The target, a bacterial DUF4365 domain-containing protein, had the sequence: MTFRPKYETFEDLSKETIAIKKFISSFGEPVDFAKLPIQYKMDFCLIDNKTIKTFVEVKCRTNEKIAFSTYIISMSKVVVARSYSDFGVNCILLVQWTDQMGWVDLSSKEWDAKIGGRKDRGDWQDIEPVVHIPISEFNTVGEA

The starting design, a 63-residue minibinder, had the sequence: DKEFEIGFKKAKKAKNFEELEKVVLELAQKVLKSKNPLSKKDIEKFMELLELFRDYAKKEKKQ

A model of the two together, with the target as the first chain:
């Protein structure tokens, strides 16, 4: 079976790499990361003492954190993130806003599903089940 | 997983977008509230259901 990776812009990959490096540097201990194959549907894994127990989805936004009261993520991403629990892997969402960085656990939080993506202003094609994560649930990554 | 089988069959029999939406949301809520890991089989079926939902939504006409 042949897999074809999804193309991403070099600029997007660079932003994600910068974000994950900032995240890891906040730990106060050495942790490595690696880009996951596209079929895993998560961006990175964290490598601690040659052990992989965490996957990270990275999103870089063009707004400040408080510009919206919630962060909207597709239900498909949440399902995939939670499926890794069977393998002892915890999944987090890492968001880099223009003014700060924060993360939230995708594997264990209880949220309500909604239908999202209906926009009268031309963004209606992405109608799908989503989760609205309150901004208050994100853990702020420190200034180190 | 028995609930996924029933829900998946309901989704395949949906007569309109509103009915499909209701089934999809019900299953999504069960996934979000469940403390038990989903089996690989149930995950694959749920992902297939989400694709069906997206395809149906694309067919709905804008008013």
């Amino acid at each position: 079976m042949t897999f074809r990776p999804k193309y991403e812009t070099f600029e997007d990959l660079s932003k994600e790499t910068i974000a994950i490096k900032k995240f890891i540097s906040s730990f106060g201990e050495p942790v490595d990361f690696a880009k996951l194959p596209i079929q895993y549907k998560m961006d990175f894994c964290l490598i601690d003492n040659k052990t992989i127990k965490t996957f990270v989805e990275v999103k870089c936004r063009t707004n400040e954190k408080i510009a919206f009261s919630t962060y909207i993520i597709s239900m498909s991403k949440v399902v995939v993130a939670r499926s890794y629990s069977d393998f002892g892997v915890n999944c987090i969402l890492l968001v880099q806003w223009t003014d700060q960085m924060g993360w939230v656990d995708l594997s264990s939080k209880e949220w309500d599903a909604k239908i999202g993506g209906r926009k009268d202003r031309g963004d209606w094609q992405d109608i799908e089940p989503v989760v609205h994560i309150p901004i208050s649930e994100f853990n702020t990554v420190g200034e180190a | 997983d028995k609930e996924f089988e029933i829900g998946f069959k309901k989704a395949k029999k949906a007569k309109n977008f509103e009915e499909l939406e209701k089934v999809v949301l019900e299953l999504a809520q069960k996934v979000l509230k469940s403390k038990n890991p989903l089996s690989k089989k149930d995950i694959e079926k749920f992902m297939e259901l989400l694709e069906l939902f997206r395809d149906y939504a694309k067919k709905e006409k804008k008013q």

The binder laid its second and third helices across a largely hydrophobic site. On the target, a helix supplied Met75, Ser76, Val79, Arg82 and Ser83, while the adjoining strands and loop supplied Asp112 to Ile115, Ile127 to Pro129, and Val131. All structures and binding outcomes described here were computed, and none was measured. Each design was made from, and compared with, the best one so far, termed the reference.

Introducing Glu21→Tyr + Pro37→Glu + Phe46→Gln into the binder decreased its predicted affinity. Phe46 had rested on target Met75 and Val79, and Glu21 on Ile115, while the loop residue Pro37 only grazed Asp86. The variant could not be placed reliably on the target. A polar amide may have been a poor substitute for the ring at position 46, but that swap was not tested alone.

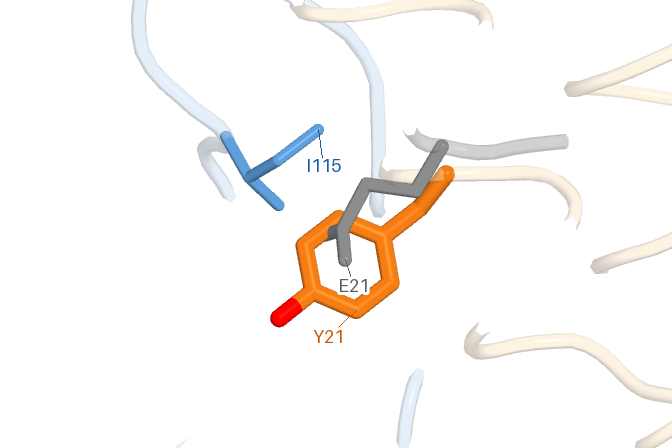
Glu21→Tyr beside target Ile115, with the old side chain in gray, the new one in orange and the target in blue. Each close-up shows one of several predicted models, with close polar atoms joined by dashes; the text counts only contacts that most of the models share.

Val31→Ile was predicted to be beneficial for binding. Valine, in the second helix, had touched target Met75, whereas isoleucine reached both Met75 and Val79. The additional carbon probably filled more of this nonpolar patch while preserving the branched shape of the side chain. This design became the reference.

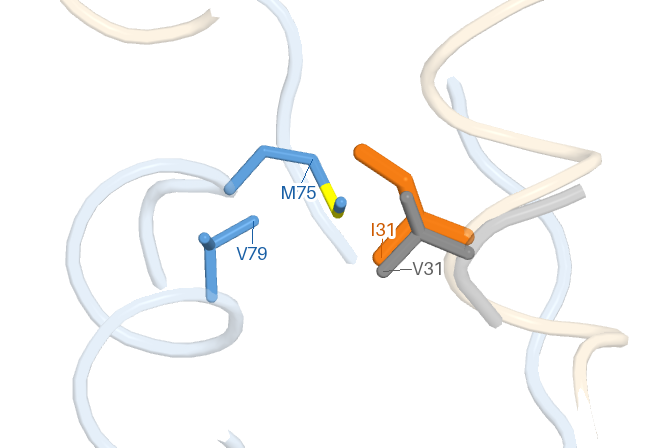
Val31→Ile with target Met75 and Val79.

The Leu50→Gln + Ala57→Phe variant had a lower modelled affinity than the reference. Gln50 stayed against target Pro129 and formed a hydrogen bond with Ser76, and Phe57 added Trp124 to the Ile127 contact made by alanine. Binder Met47, however, lost contact with Val79. The new interactions may not have repaid the loss of hydrophobic packing along the third helix.

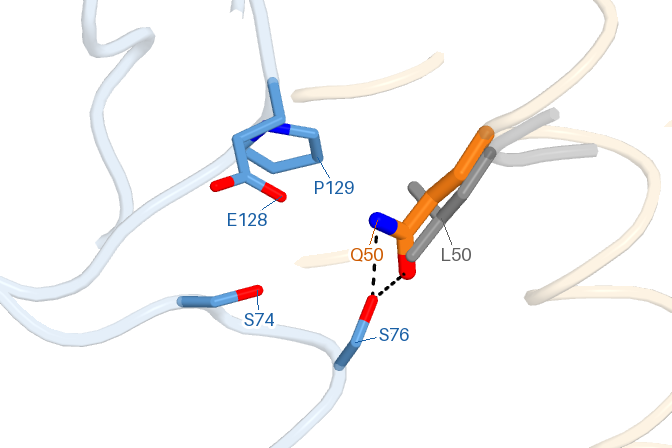
Leu50→Gln among target Ser74, Ser76, Glu128 and Pro129.

With Ala28→Asn + Gln29→Tyr + Ile31→Ser, the binder was expected to grip the target far less well. In the reference, Ala28 and Ile31 both lay against target Met75, and Gln29 hydrogen-bonded to Asp112 and the backbone of Trp111 and Ala113. No dependable binding arrangement emerged. Placing polar groups beside the methionine was one plausible cause, since burying them costs their interactions with water.

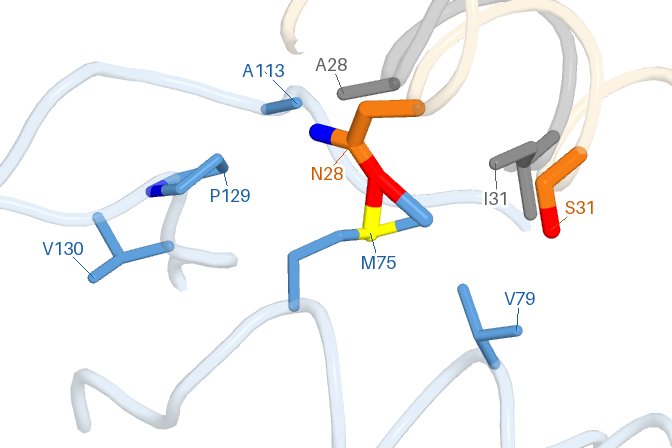
Ala28→Asn + Ile31→Ser near target Met75, Val79, Ala113 and Pro129.

Glu21→Trp + Gln29→Glu + Arg54→Glu gave a much worse predicted binder. Glu21 had leaned on target Ile115, Gln29 had bonded to Asp112, and Arg54 had brushed Ile127 and Glu128. The new carboxylates may have been repelled by those acidic target residues, although the variant's position was too uncertain to confirm this or to exclude an effect of the bulky tryptophan.

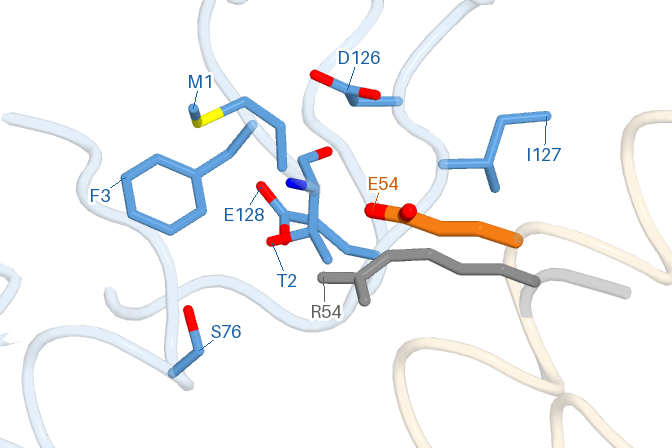
Arg54→Glu near target Asp126, Ile127 and Glu128.

Swapping in Ile31→Met + Leu38→Gln + Lys58→Met left the binder far weaker in the prediction, with no well-defined complex. Of the replaced residues, only Ile31 had been firmly engaged, against target Met75 and Val79; Leu38 had skimmed Val79, and Lys58 had no consistent partner. A flexible methionine may have fitted position 31 less well, though the other swaps could also have contributed.

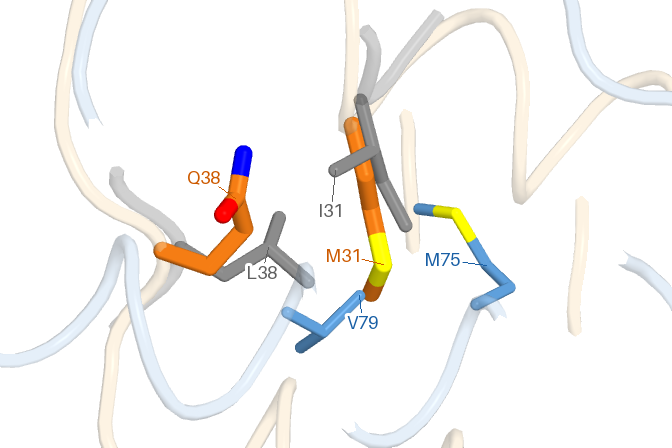
Ile31→Met + Leu38→Gln with target Met75 and Val79.

Introducing Leu25→Val lowered the computed affinity. Leucine had extended from the second helix across target Ala113, Lys114 and Ile115, whereas valine reached only Ile115. The shorter side chain apparently could not span this stretch of strand.

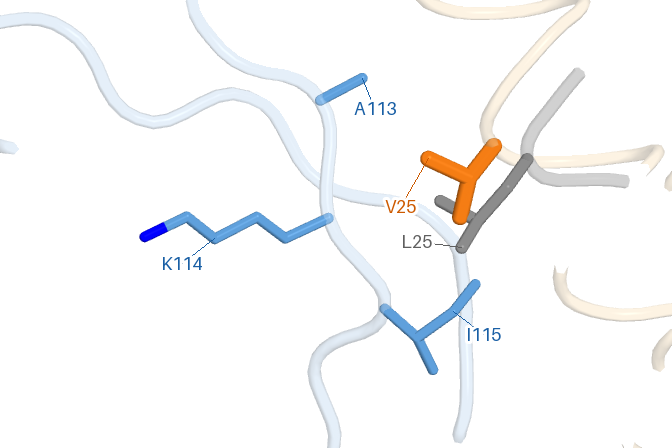
Leu25→Val beside target Ala113, Lys114 and Ile115.

Ala28→Thr + Gln29→Ile was predicted to favor binding. Thr28 kept target Met75 and also reached Pro129, while Ile29 gave up the glutamine's hydrogen bonds and scarcely met Ala113. Elsewhere, binder Pro37 gained Arg82, Ile31 lost Val79, and Leu32 lost Asp112 and Ala113. The hydrogen bonds at position 29 thus seemed dispensable, and threonine may have filled the space at 28 better than alanine. Both swaps were carried forward.

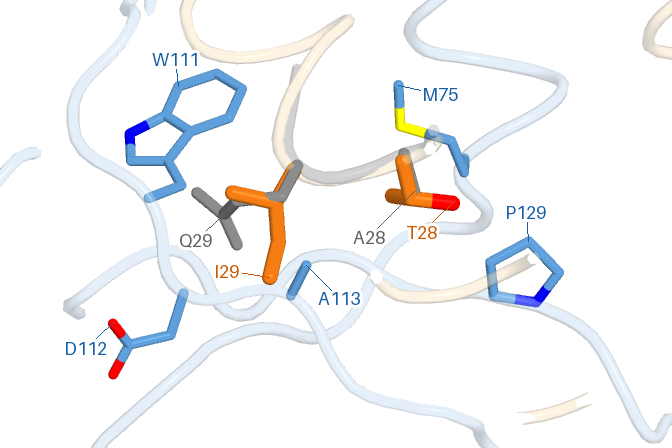
Ala28→Thr + Gln29→Ile among target Met75, Trp111, Asp112, Ala113 and Pro129.

The modelled affinity of the Leu38→Val variant was far below that of the new reference. This loop position exchanged marginal contacts with target Val79 and Ser83 for an equally faint one with Asp86. Binder Pro37 lost Arg82, while Met47 gained Val79. A shift in the loop was possible, but these modest changes did not explain the size of the effect.

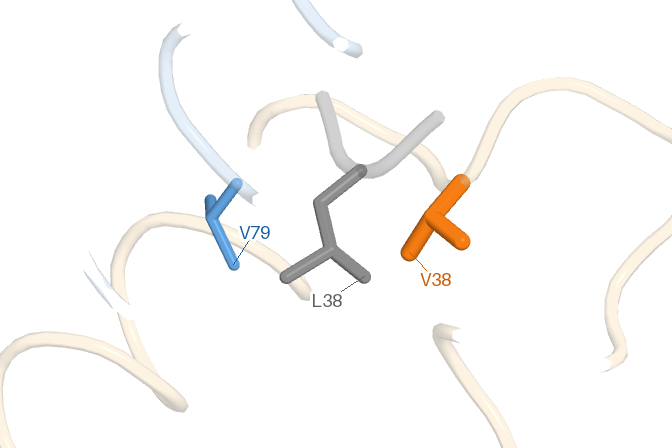
Leu38→Val near target Val79.

With Glu21→Arg + Ile43→Lys + Leu50→Val, the binder's predicted hold on the target weakened. The three positions kept their respective target partners, Ile115, Val79 and Pro129, and Lys43 added a hydrogen bond to Ser83. Binder Leu32 gained Trp111 and Met47 gained Val79, but Ala57 lost Ile127. The contacts offered no clear explanation, although a charge beside Val79 or a smaller residue over Pro129 could have been costly.

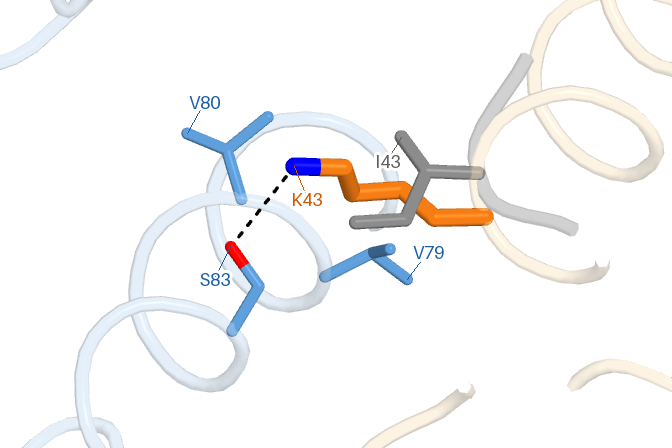
Ile43→Lys with target Val79, Val80 and Ser83.

Val24→Ser + Leu32→Tyr + Lys61→His produced a much poorer binder as modelled, one that could not be positioned with confidence. Val24 had covered target Pro129, and Lys61 had lain against Gly122 and Trp124. Leu32 had sat against Met75 and Val131, its backbone hydrogen-bonded to Arg82. Tyrosine may have been too large for that space, and serine too polar for the proline ring.

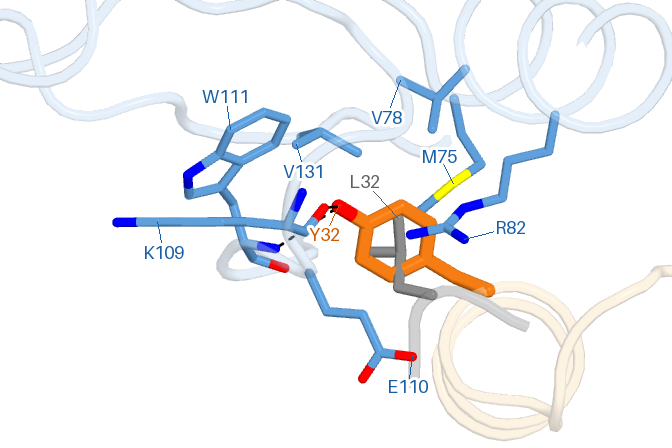
Leu32→Tyr among target Met75, Val78, Arg82, Trp111 and Val131.

After Glu21→Arg + Lys58→Arg + Lys61→Ala, predicted binding ended up far weaker. Arg21 retained target Ile115, and Arg58 made a glancing contact with Trp124. Ala61 lost the lysine's contacts with Gly122 and Trp124, and binder Ala57 also parted from Trp124. The end of the third helix may have needed a long side chain to reach this part of the target.

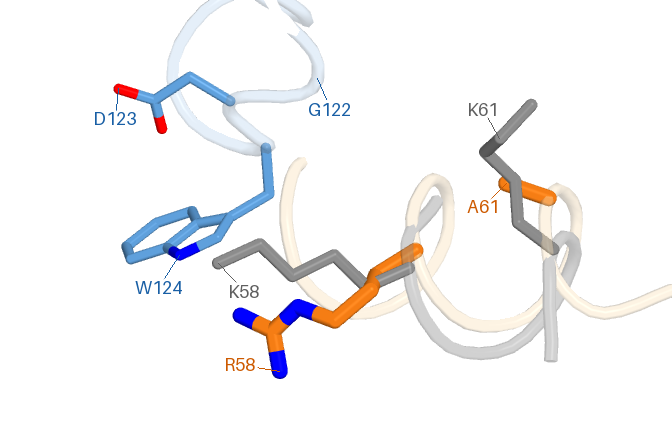
Lys58→Arg + Lys61→Ala near target Gly122, Asp123 and Trp124.

Introducing Ile43→Leu reduced the expected affinity. Both isomers touched target Val79, but binder Leu50 gained Ser76 and Arg54 lost a salt bridge that it made with Glu128 in the reference. Moving the branch point of the side chain may therefore have altered how the third helix was seated.

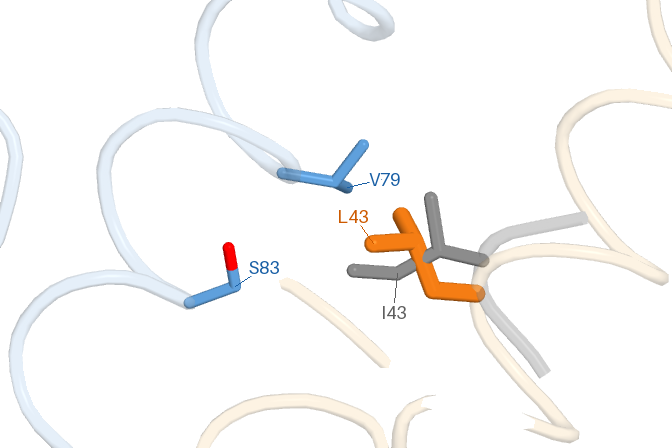
Ile43→Leu with target Val79 and Ser83.

Phe17→Tyr + Leu38→Val was predicted to be detrimental to binding. Tyr17 preserved the phenylalanine's contacts with target Trp124 and Ile127, whereas Val38 had no lasting contact. Binder Ile31 and Met47 gained Val79, but Pro37 lost Arg82 and Arg54 lost its salt bridge to Glu128. Leu38→Val was the likelier cause, since on its own it had also been unfavorable and had cost the same Pro37 contact.

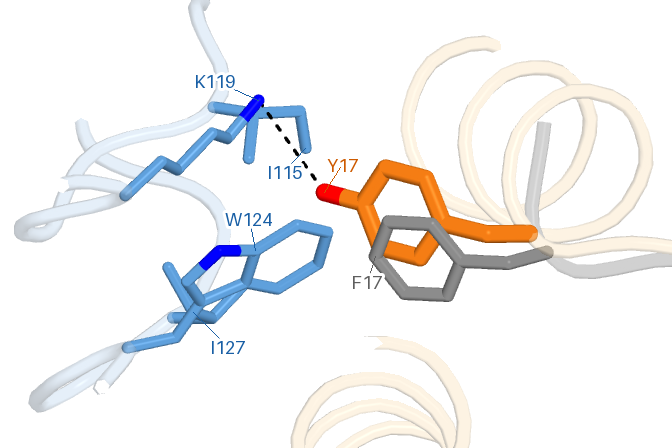
Phe17→Tyr among target Ile115, Lys119, Trp124 and Ile127.

For Val24→Asp + Pro37→Val + Met47→Gln, the computed affinity was much lower than that of the reference, and no trustworthy placement was found. Val24 had contacted target Pro129, Pro37 had met Arg82 and Ser83, and Met47 had touched Ser76. A carboxylate against a nonpolar ring, or the loss of proline's rigidity in the binder loop, could each have contributed.

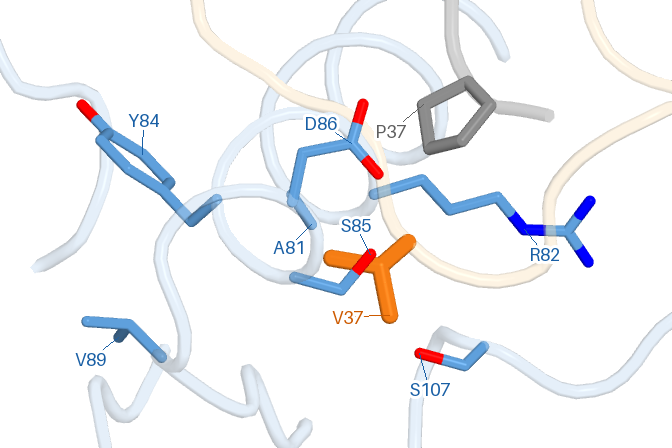
Pro37→Val, with the variant superimposed on the reference's pose, near target Arg82, Ser85 and Asp86.

With Ile31→Phe + Phe53→Ile + Lys61→Phe, the binder was predicted to hold the target far more loosely. Ile31 had adjoined target Met75, Phe53 had spread over Ile115 and Ile127 to Pro129, and Lys61 had reached Gly122 and Trp124. The new arrangement was unresolved, so crowding by a ring at position 31 could not be distinguished from disruption of the other two patches.

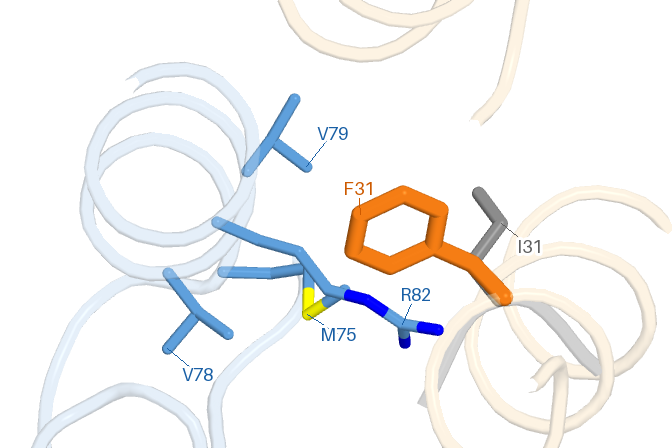
Ile31→Phe beside target Met75, Val78, Val79 and Arg82.

Phe17→Tyr + Phe53→Met + Lys58→Arg gave a better predicted binder. Met53 kept target Ile115 and Ile127 but released Glu128 and Pro129, Tyr17 kept only Ile127, and Arg58 settled against Trp124, whose aromatic ring is a natural partner for a guanidinium group. Binder Phe46 gained Pro129 as Val24 lost it, Ala57 lost Trp124, and Arg54 traded its Glu128 salt bridge for packing against Gln125. Tyr17 and Arg58 had each appeared in a poorer design, and no single swap could be credited. All three entered the reference.

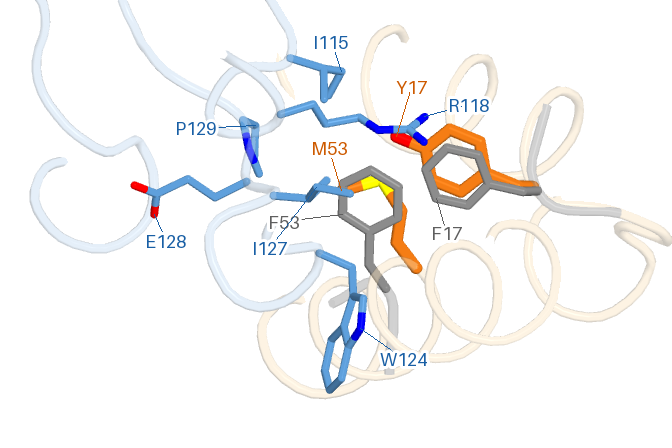
Phe17→Tyr + Phe53→Met among target Ile115, Trp124, Ile127, Glu128 and Pro129.

Swapping in Ile29→Lys + Phe46→Tyr + Arg54→Lys made the binder stronger in the prediction. Lys29 lay more firmly against target Ala113 than isoleucine had, and binder Leu32 regained that residue. Tyr46 retained Met75 and Val79 but not Pro129. Lys54 kept its packing and backbone hydrogen bond with Gln125, losing the bond to the Ile127 backbone. Better coverage of Ala113 may have helped, although the swaps were not separated. All three were retained.

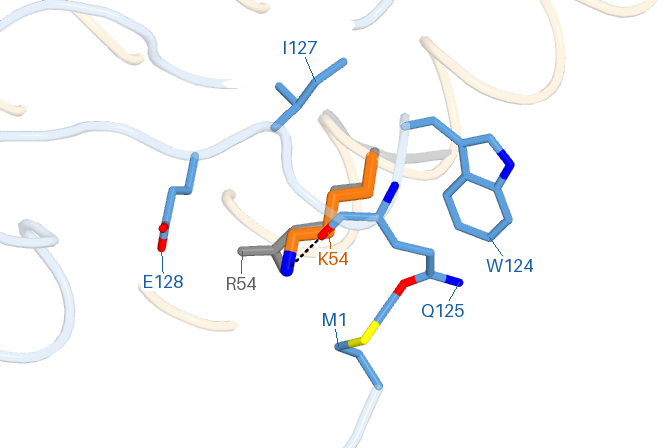
Arg54→Lys near target Trp124, Gln125, Ile127 and Glu128.

This design was the best overall, with a confidently modelled interface and far better predicted binding than the start. It carried Phe17→Tyr + Ala28→Thr + Gln29→Lys + Val31→Ile + Phe46→Tyr + Phe53→Met + Arg54→Lys + Lys58→Arg, giving the sequence: DKEFEIGFKKAKKAKNYEELEKVVLELTKKILKSKNPLSKKDIEKYMELLELMKDYARKEKKQ

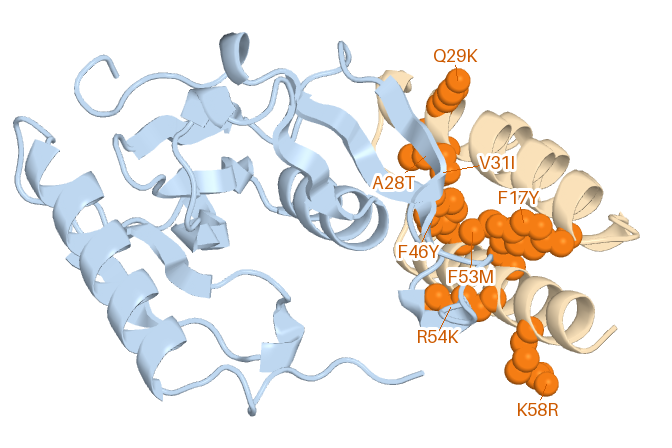
The whole final complex, with the target in pale blue, the binder in pale orange and side chains that differ from the start as orange spheres.

Taken together, the predictions favored a closely fitted, mostly nonpolar interface. Target Met75 and Val79 were best covered by a small threonine at binder position 28, isoleucines at 31 and 43, leucine at 32 and an aromatic ring at 46. The neighboring surface suited longer hydrophobic side chains, with binder Leu25 spanning Ala113 to Ile115, Leu50 on Pro129, and Met53 on Ile115 and Ile127, the latter also met by the ring of Tyr17. At the edges, the best design used long basic residues: Lys29 against target Ala113, and Lys54, Arg58 and Lys61 against Gln125, Trp124 and Gly122. The binder loop fared best with Pro37 and Leu38 intact.

The clearest changes to avoid, each predicted to weaken binding on its own, were valine at binder position 25 or 38 and leucine at 43. Less certainly, because they came in combinations, the predictions also disfavored strongly polar or charged residues at 24, 28, 31, 43, 46, 47 and 50, aromatic rings at 21, 31 and 32, acidic residues at 29 and 54, and the replacement of Lys61.